# Nanobody mutations against a DUF3572 family protein

The target is a DUF3572 family protein from Hyphomicrobiales, or possibly one domain of it. The binder is a nanobody (VHH).

Target sequence: MPIKERPAERARADDIALQALTFLAGDAERIAGFLEATGLDPSGLRDAVKRADFGAGVLAYLLSDEPLLLVFCAHASVEPATVSRAHDLLSPPVDPDSVVRRAH

Starting nanobody: EVQLQESGGGLVQAGGSLRLSCAASGRNIILYSMGWFRQAPGKEREFVAEIRLSDGSTYYADSVKGRFTISRDNAKNTVYLQMNSLKPEDTAVYYCAAVRLLNRDKYYWGQGTQVTVSS

Predicted complex (target, then binder):
Amino acid sequence: MPIKERPAERARADDIALQALTFLAGDAERIAGFLEATGLDPSGLRDAVKRADFGAGVLAYLLSDEPLLLVFCAHASVEPATVSRAHDLLSPPVDPDSVVRRAH
Amino acid sequence: EVQLQESGGGLVQAGGSLRLSCAASGRNIILYSMGWFRQAPGKEREFVAEIRLSDGSTYYADSVKGRFTISRDNAKNTVYLQMNSLKPEDTAVYYCAAVRLLNRDKYYWGQGTQVTVSS
Repeated sequence: MPIKERPAERARADDIALQALTFLAGDAERIAGFLEATGLDPSGLRDAVKRADFGAGVLAYLLSDEPLLLVFCAHASVEPATVSRAHDLLSPPVDPDSVVRRAH
Repeated sequence: EVQLQESGGGLVQAGGSLRLSCAASGRNIILYSMGWFRQAPGKEREFVAEIRLSDGSTYYADSVKGRFTISRDNAKNTVYLQMNSLKPEDTAVYYCAAVRLLNRDKYYWGQGTQVTVSS
């Protein structure tokens, strides 16, 4: 049944990433920390949210900051392992068009 | 700001091996992709290999697949390029590069390390 559940697993992972972004955006210090760590400003964030890998990036940020991750997990009623699984599900496979490969 | 320091270059005979290292210093290195580029005399800089530090995903230029392996040690903020079965056409200056996962506007570069493969 794992194959039949992959669309539902991905939808859940997308929902966790959306909750994570909402959690960050709902507090001025949280969103400022996210922007600083990712090097984004408001226009860069506007472009970044359109990318397919954005949700994975939000979750990677939370996973890199354990105290913040635990606050989010309490807020969203999820376990840290669930966030880690969602991150893995949202991370794209190795892609020949990777950003580093096309650096200018 | 991220600073990159390469090491491990040198002279090696064809068929030999070298291992390059790139140590990154800065904040939030786990939120970067890191990789290697190379530039031979008279040629444009070309992509070699990359690794996404958050999950370890890798990929390679076709010319090095099966011969080169990129790996990471996140505790040391270091990536490695294991180069096996080296050929004279692998001779180049190898540059380490880093870019933020979510903001690709700025690339960080090392100073480069020379790899020379003799016949």

Numbering is sequential along each chain, with no antibody scheme. The site spans the target's helices and loops from about F34 to S64, together with a stretch from H87 toward the C-terminus.

Every structure and outcome here is computed, and no binding has been measured. Each candidate is built on the working design, the best so far, and compared with it. Mutations are always in the nanobody.

## 1. T58Y/R100W/L102N

In CDR2, T58 grazes target V94. In CDR3, R100 rests on target T38 and G39, and L102 sits against target F34, T38, F54 and G57.

Predicted affinity is much lower than for the starting design, which stays as the working design. The candidate has no reliable placement. A polar asparagine may suit that largely nonpolar patch poorly, but the mutations cannot be judged separately.

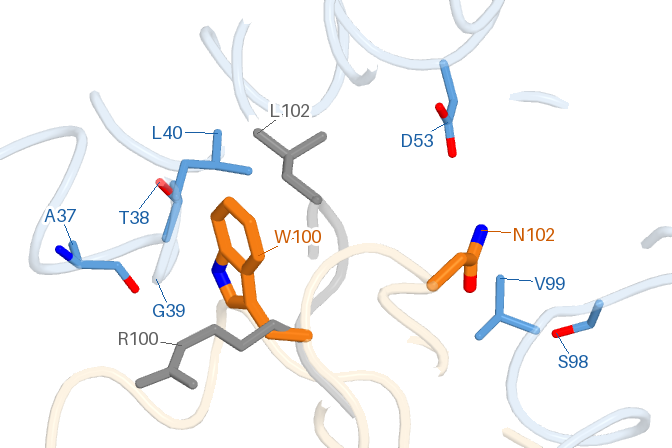
L102N and R100W laid onto the earlier pose near target T38, G39 and L40, with old side chains gray, new ones orange and target residues blue. Here and below, any dashes link polar atoms that lie close in one sampled model; only those that persist from model to model count as bonds in the text.

## 2. R104I

R104 in CDR3 forms a salt bridge with target D53 and touches target V99, while lying near the like charge of target R51.

This variant is predicted to bind far worse and is dropped. No dependable complex emerges. Isoleucine cannot pair with an acid, so the salt bridge may be worth more here than relief from the repulsion.

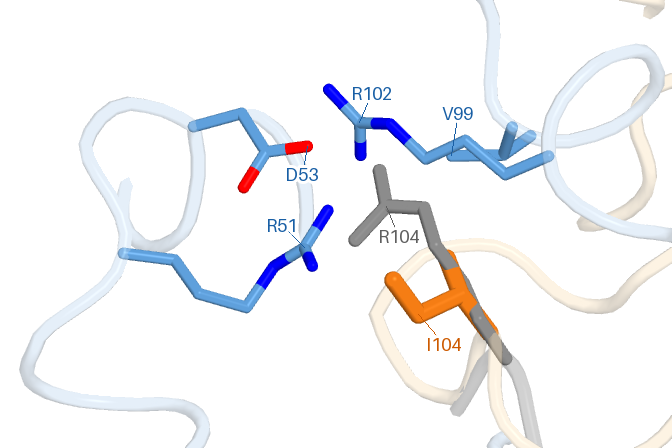
R104I with target R51, D53 and V99.

## 3. L31V/S57D/N103H

L31 in CDR1 lies against target A37, A60 and Y61, and S57 in CDR2 skims target P92 and V94. N103 in CDR3 hydrogen-bonds to the backbone of target G39 and contacts G39 and L40.

Computed affinity decreases sharply, and the working design stands. The binding mode becomes uncertain. Valine's shorter reach, the added charge or histidine's bulk could each be responsible.

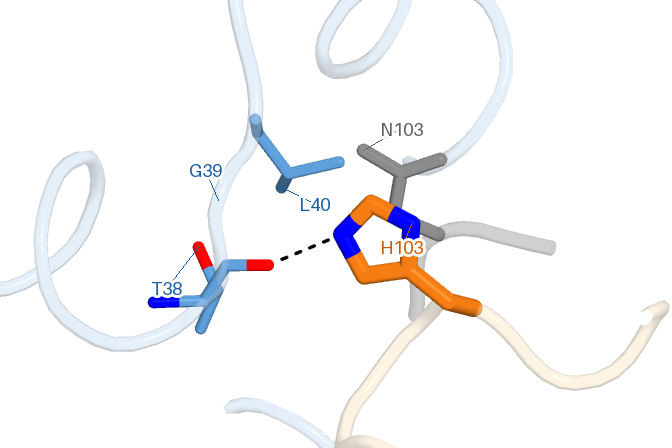
N103H with target T38, G39 and L40.

## 4. I30A

I30 in CDR1 makes only glancing contact with target S64.

With I30A, binding would probably be severely compromised, so isoleucine stays. The nanobody finds no convincing position. So faint a contact does not explain the loss; a branched side chain may help shape CDR1.

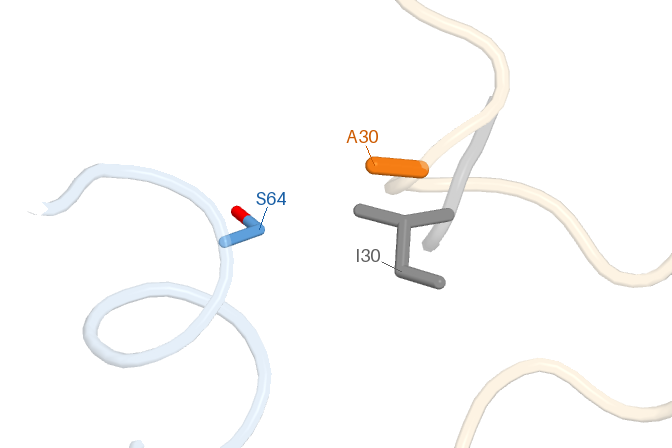
I30A with target S64.

## 5. L102F

L102 occupies the patch formed by target F34, T38, F54 and G57.

Predicted affinity is lower, and leucine is kept. The ring retains target T38, F54 and G57 and reaches L40, R51 and D53, but leaves F34. Nanobody R52 gains a salt bridge to target D53 while losing its packing and backbone hydrogen bond at target P92. In this setting, the wider contact apparently fails to repay the rearrangement.

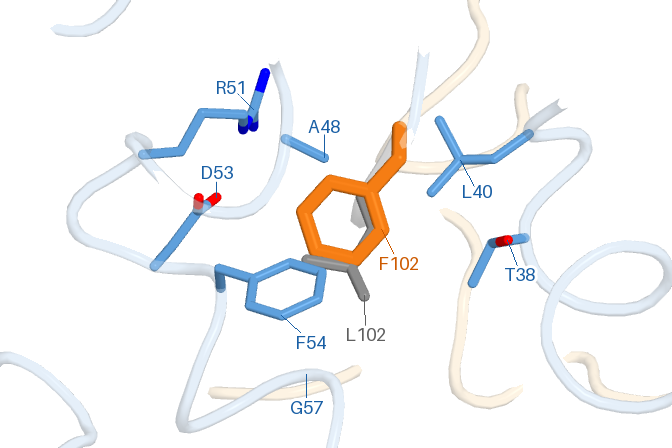
L102F among target T38, L40, R51, D53, F54 and G57.

## 6. R52M

R52 in CDR2 leans on target P92 and hydrogen-bonds to its backbone.

The methionine variant is expected to bind much more weakly and is set aside. Its placement is unresolved. Methionine is long and flexible but has neither a positive charge nor a side-chain hydrogen-bond donor, suggesting that packing alone is insufficient here.

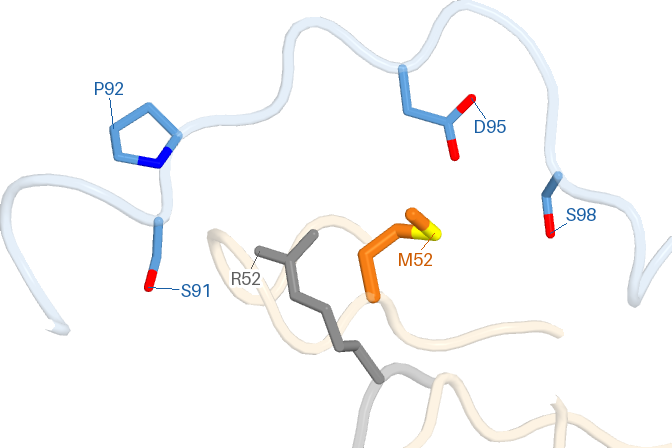
R52M near target S91, P92, D95 and S98.

## 7. N103S

N103 lies over target G39 and L40, with a hydrogen bond to the G39 backbone.

Modelled affinity increases, and N103S enters the working design. Serine keeps the packing but bonds to the backbone of target T38 instead. Nanobody R100 gains a hydrogen bond to the backbone of target E36, and nanobody R104 now packs against target R51. The shorter polar side chain probably lets CDR3 settle more snugly where the target's helix ends.

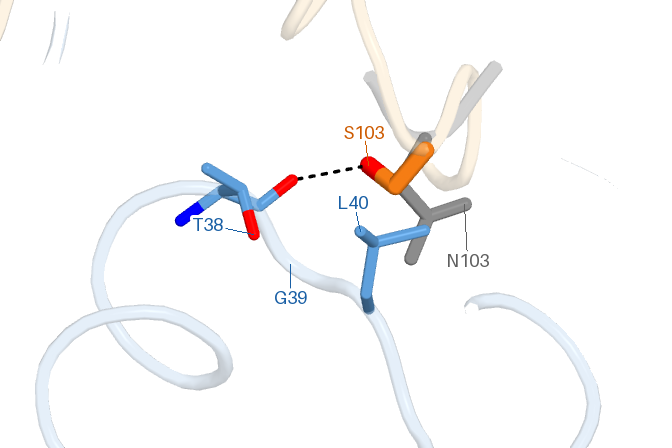
N103S with target T38, G39 and L40.

## 8. N28G

N28 in CDR1 is modelled against target A37.

Making N28G would probably weaken binding greatly, so it is not adopted. Glycine holds no lasting contact with the target. Losing the polar side chain, and perhaps loosening the loop, could account for this.

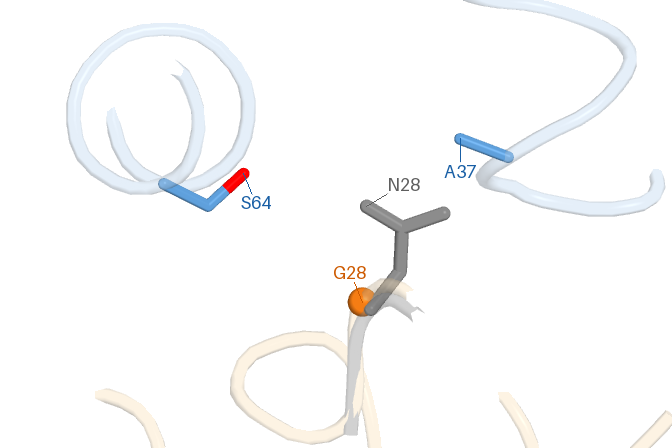
N28G near target A37 and S64.

## 9. S54A/Y59W/L102H

In CDR2, S54 brushes target A60 and H87, while Y59 contacts target V94 and R101 and hydrogen-bonds to the latter. L102 now lies among target F34, T38, L40, D53, F54 and G57, with a backbone hydrogen bond to target R51.

Predicted affinity is far lower, leaving the working design unchanged. No trustworthy complex forms. Tryptophan may disrupt the bond to target R101, or histidine may be too polar for its patch, but neither effect is isolated.

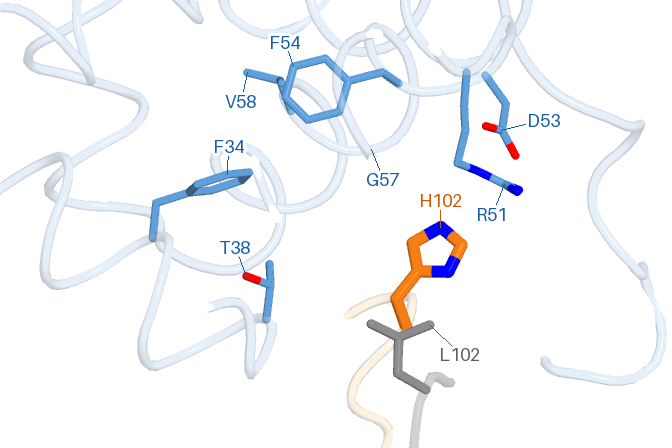
L102H among target F34, T38, R51, D53, F54 and G57.

## 10. I30V/Y59D/L102Y

I30 just reaches target S64. Y59 lies against target V94 and R101, and L102 fills the patch around target T38 and F54.

This candidate is predicted to bind better and becomes the working design, with all its mutations. V30 packs against target A60 and S64. D59 forms a salt bridge with target R101 and a hydrogen bond with target S98. Y102 contacts target T38, L40, R51 and F54 and hydrogen-bonds to the backbone of target D53.

Nanobody CDR1 also adjusts: R27 pairs with target E36, N28 bonds to target S64, and L31 trades target A37 and A60 for G57. Nanobody E50 loses a hydrogen bond to target S98. Better charge pairing and tyrosine's mix of ring and hydroxyl are plausible contributors, but no mutation earns the credit alone.

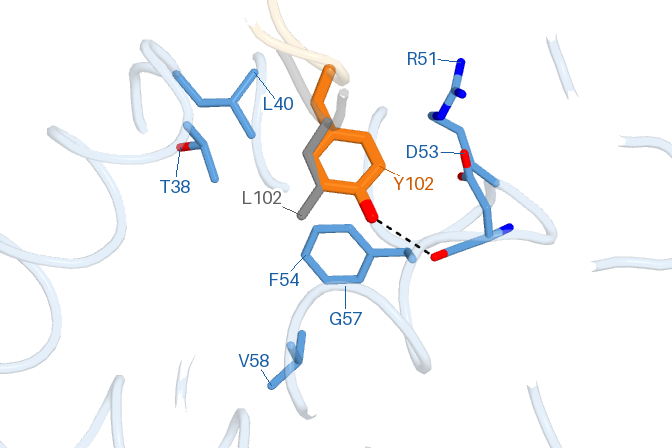
L102Y among target T38, L40, R51, D53 and F54.

## 11. N28L

N28 now hydrogen-bonds to target S64.

Computed affinity falls steeply, and asparagine is retained. The variant cannot be placed with confidence. Leucine is similar in size but cannot make that side-chain bond, which suggests that polarity matters here.

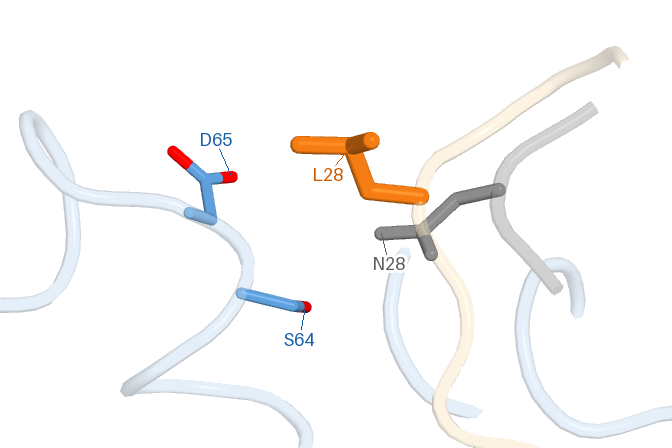
N28L near target S64 and D65.

## 12. L31F/G35L/D55G

In CDR1, L31 rests against target G57 and Y61, and G35 barely meets target V100. D55 in CDR2 lies on target S91 and P92.

These mutations would probably impair binding badly and are discarded. No clear binding mode remains. Added bulk at 31 or 35 might cause crowding, and glycine at 55 removes a contacting side chain; their shares are unknown.

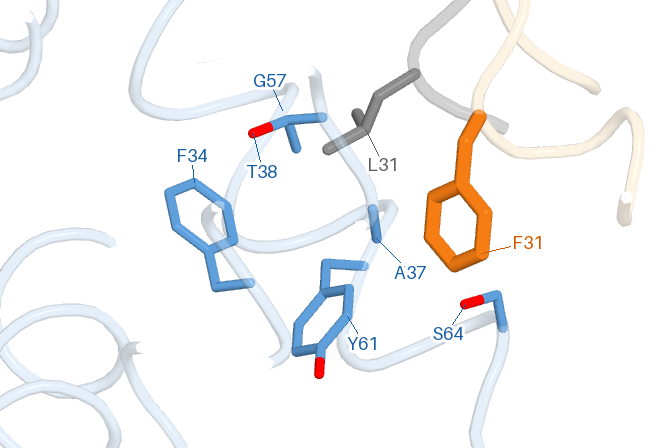
L31F near target F34, A37, G57 and Y61.

## 13. G35Y/R52I/Y107P

G35 grazes target V100. R52 now forms a salt bridge with target D53 and touches target P96. Y107 in CDR3 contacts target V99 and A103 and hydrogen-bonds to the V99 backbone.

Predicted affinity is much lower, so the working design holds. The nanobody shifts, and none of the new residues keeps a stable target contact. Framework F37 loses target V100 and R101, and framework F47 loses V100. Removing the charge at 52 is one possible cause, alongside crowding at 35 and the loss of the ring at 107.

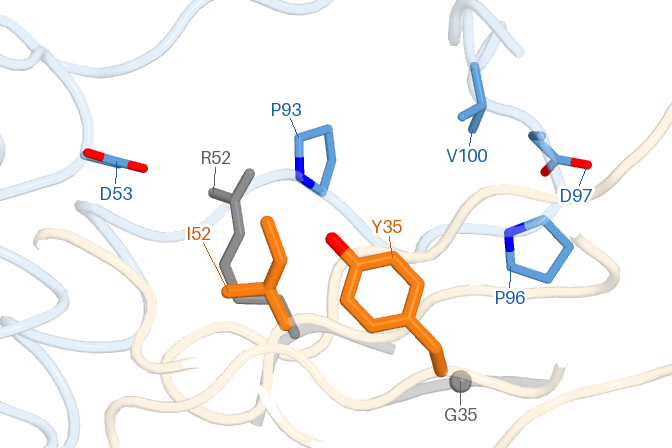
R52I and G35Y near target D53, P96 and V100.

## 14. Y32L

Y32 in CDR1 only brushes target A37.

The leucine variant is expected to bind far worse and is not kept. It has no reliable orientation on the target. The contacts offer little explanation, though the ring may support the nanobody's own loops.

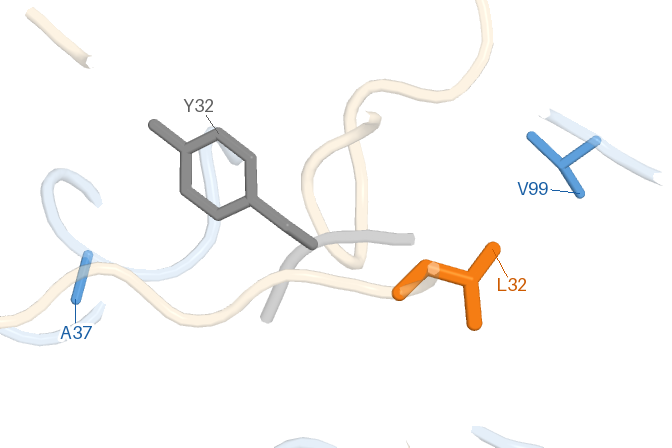
Y32L near target A37 and V99.

## 15. N28I

N28 holds its hydrogen bond to target S64.

Modelled affinity decreases greatly, and N28 stays. Isoleucine packs against target Y61, S64 and D65 in a displaced complex. Nanobody V30 leaves target S64 for A37, T38 and Y61, while nanobody L31 loses target G57 and Y61. Together with the glycine and leucine results, this suggests that the polar amide helps position CDR1.

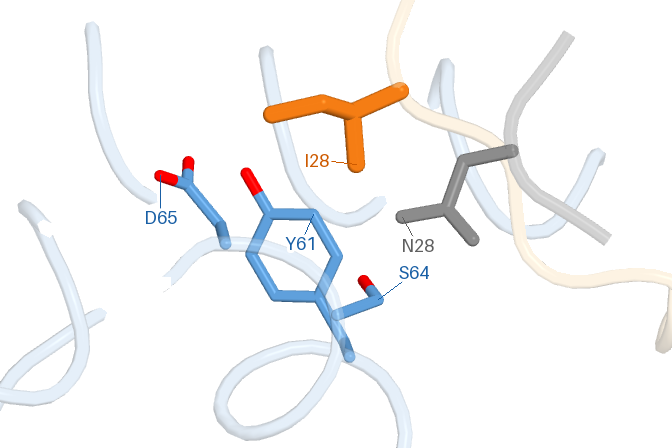
N28I with target Y61, S64 and D65.

## 16. R52K

R52 pairs with target D53 and rests against target P96.

With R52K, binding would probably improve, and lysine joins the working design. It preserves the salt bridge, although it leaves target P96 and lies near the positive target R51.

The binding geometry shifts. Framework F37 loses target V100, R101 and A103. Instead, framework T69 meets target D97, framework S71 meets target S98, and framework R72 bonds backbone to backbone with that serine. Set beside methionine and isoleucine, lysine suggests that position 52 needs positive charge. The gain over arginine may come from the new framework contacts.

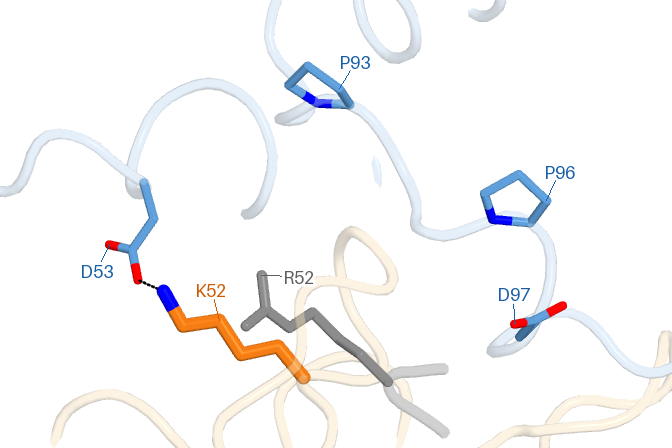
R52K near target D53, P93, P96 and D97.

## 17. L31F/R100P/Y102K

L31 contacts target F34, G57 and Y61. R100 covers target T38 and G39 and bonds to the backbone of target E36. Y102 lies among target T38, L40, A48, R51 and F54.

Predicted affinity is far lower, and none of these mutations carries forward. The complex is poorly defined. Proline cannot donate arginine's hydrogen bond, lysine could repel target R51, and phenylalanine may crowd the helices, but the cause is not isolated.

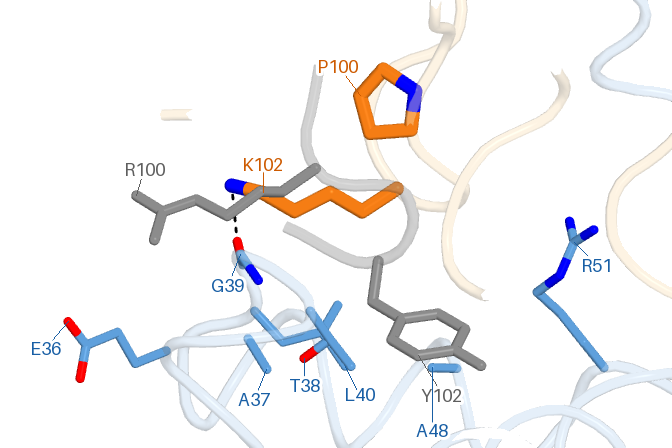
Y102K and R100P near target E36, T38, G39, L40 and R51.

## 18. S54G/D55G/Y102L

S54 has a backbone hydrogen bond with target H87, and D55 lies against target S91 and P92. Y102 spans the patch from target T38 to F54.

This variant is predicted to bind much worse and is dropped. No credible placement is found. Leucine was workable at 102 earlier, so the adjacent glycines may loosen CDR2, or the shifted interface may now depend on tyrosine.

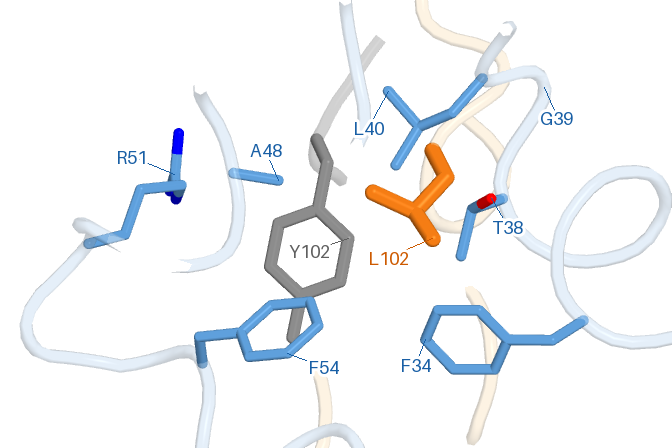
Y102L laid onto the earlier pose, near target T38, L40, A48, R51 and F54.

## What the target favors

The best design is candidate 16, carrying I30V/R52K/Y59D/L102Y/N103S. Its interface is modelled with confidence, and it is predicted to bind far better than the starting nanobody.

Final nanobody: EVQLQESGGGLVQAGGSLRLSCAASGRNIVLYSMGWFRQAPGKEREFVAEIKLSDGSTDYADSVKGRFTISRDNAKNTVYLQMNSLKPEDTAVYYCAAVRLYSRDKYYWGQGTQVTVSS

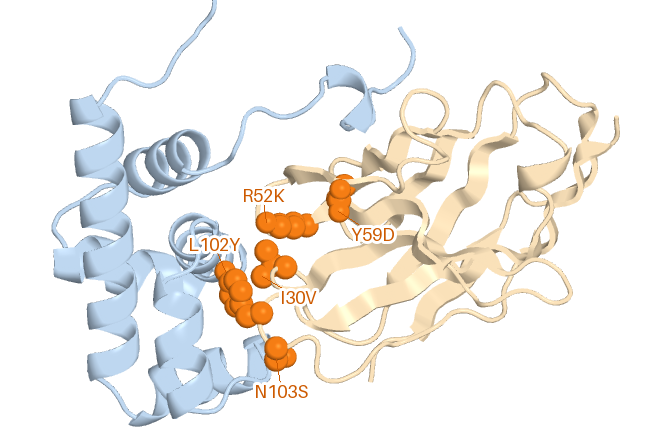
The whole final complex, with the target pale blue, the nanobody pale orange and side chains that differ from the start as orange spheres.

In CDR3, the predictions favor a small polar residue at 103 and arginine at 100, both bonding to the target backbone around E36 to T38. Position 102 takes a large, mostly nonpolar side chain against target T38, L40 and F54. Tyrosine serves there, although it arrived with other mutations and phenylalanine alone fared worse than leucine.

In CDR1, they favor R27 opposite target E36, asparagine at 28 bonding to target S64, and branched aliphatic residues at 30 and 31 along the helix bearing target G57, A60 and Y61. In CDR2, they favor a positive charge at 52, preferably lysine, facing target D53, with nanobody S54 and D55 meeting target H87, S91 and P92. Framework T69, S71, R72, D73 and Y80 hold target D97, S98 and V100, partly through backbone pairing, though these positions are untested. Nanobody D59 is carried along without a listed role in the final interface.

The predictions argue against removing the charge at 52, putting isoleucine at 104, or replacing N28 with glycine or an aliphatic residue. They also discourage alanine at 30 and leucine at 32, where faint target contact does not make a side chain dispensable.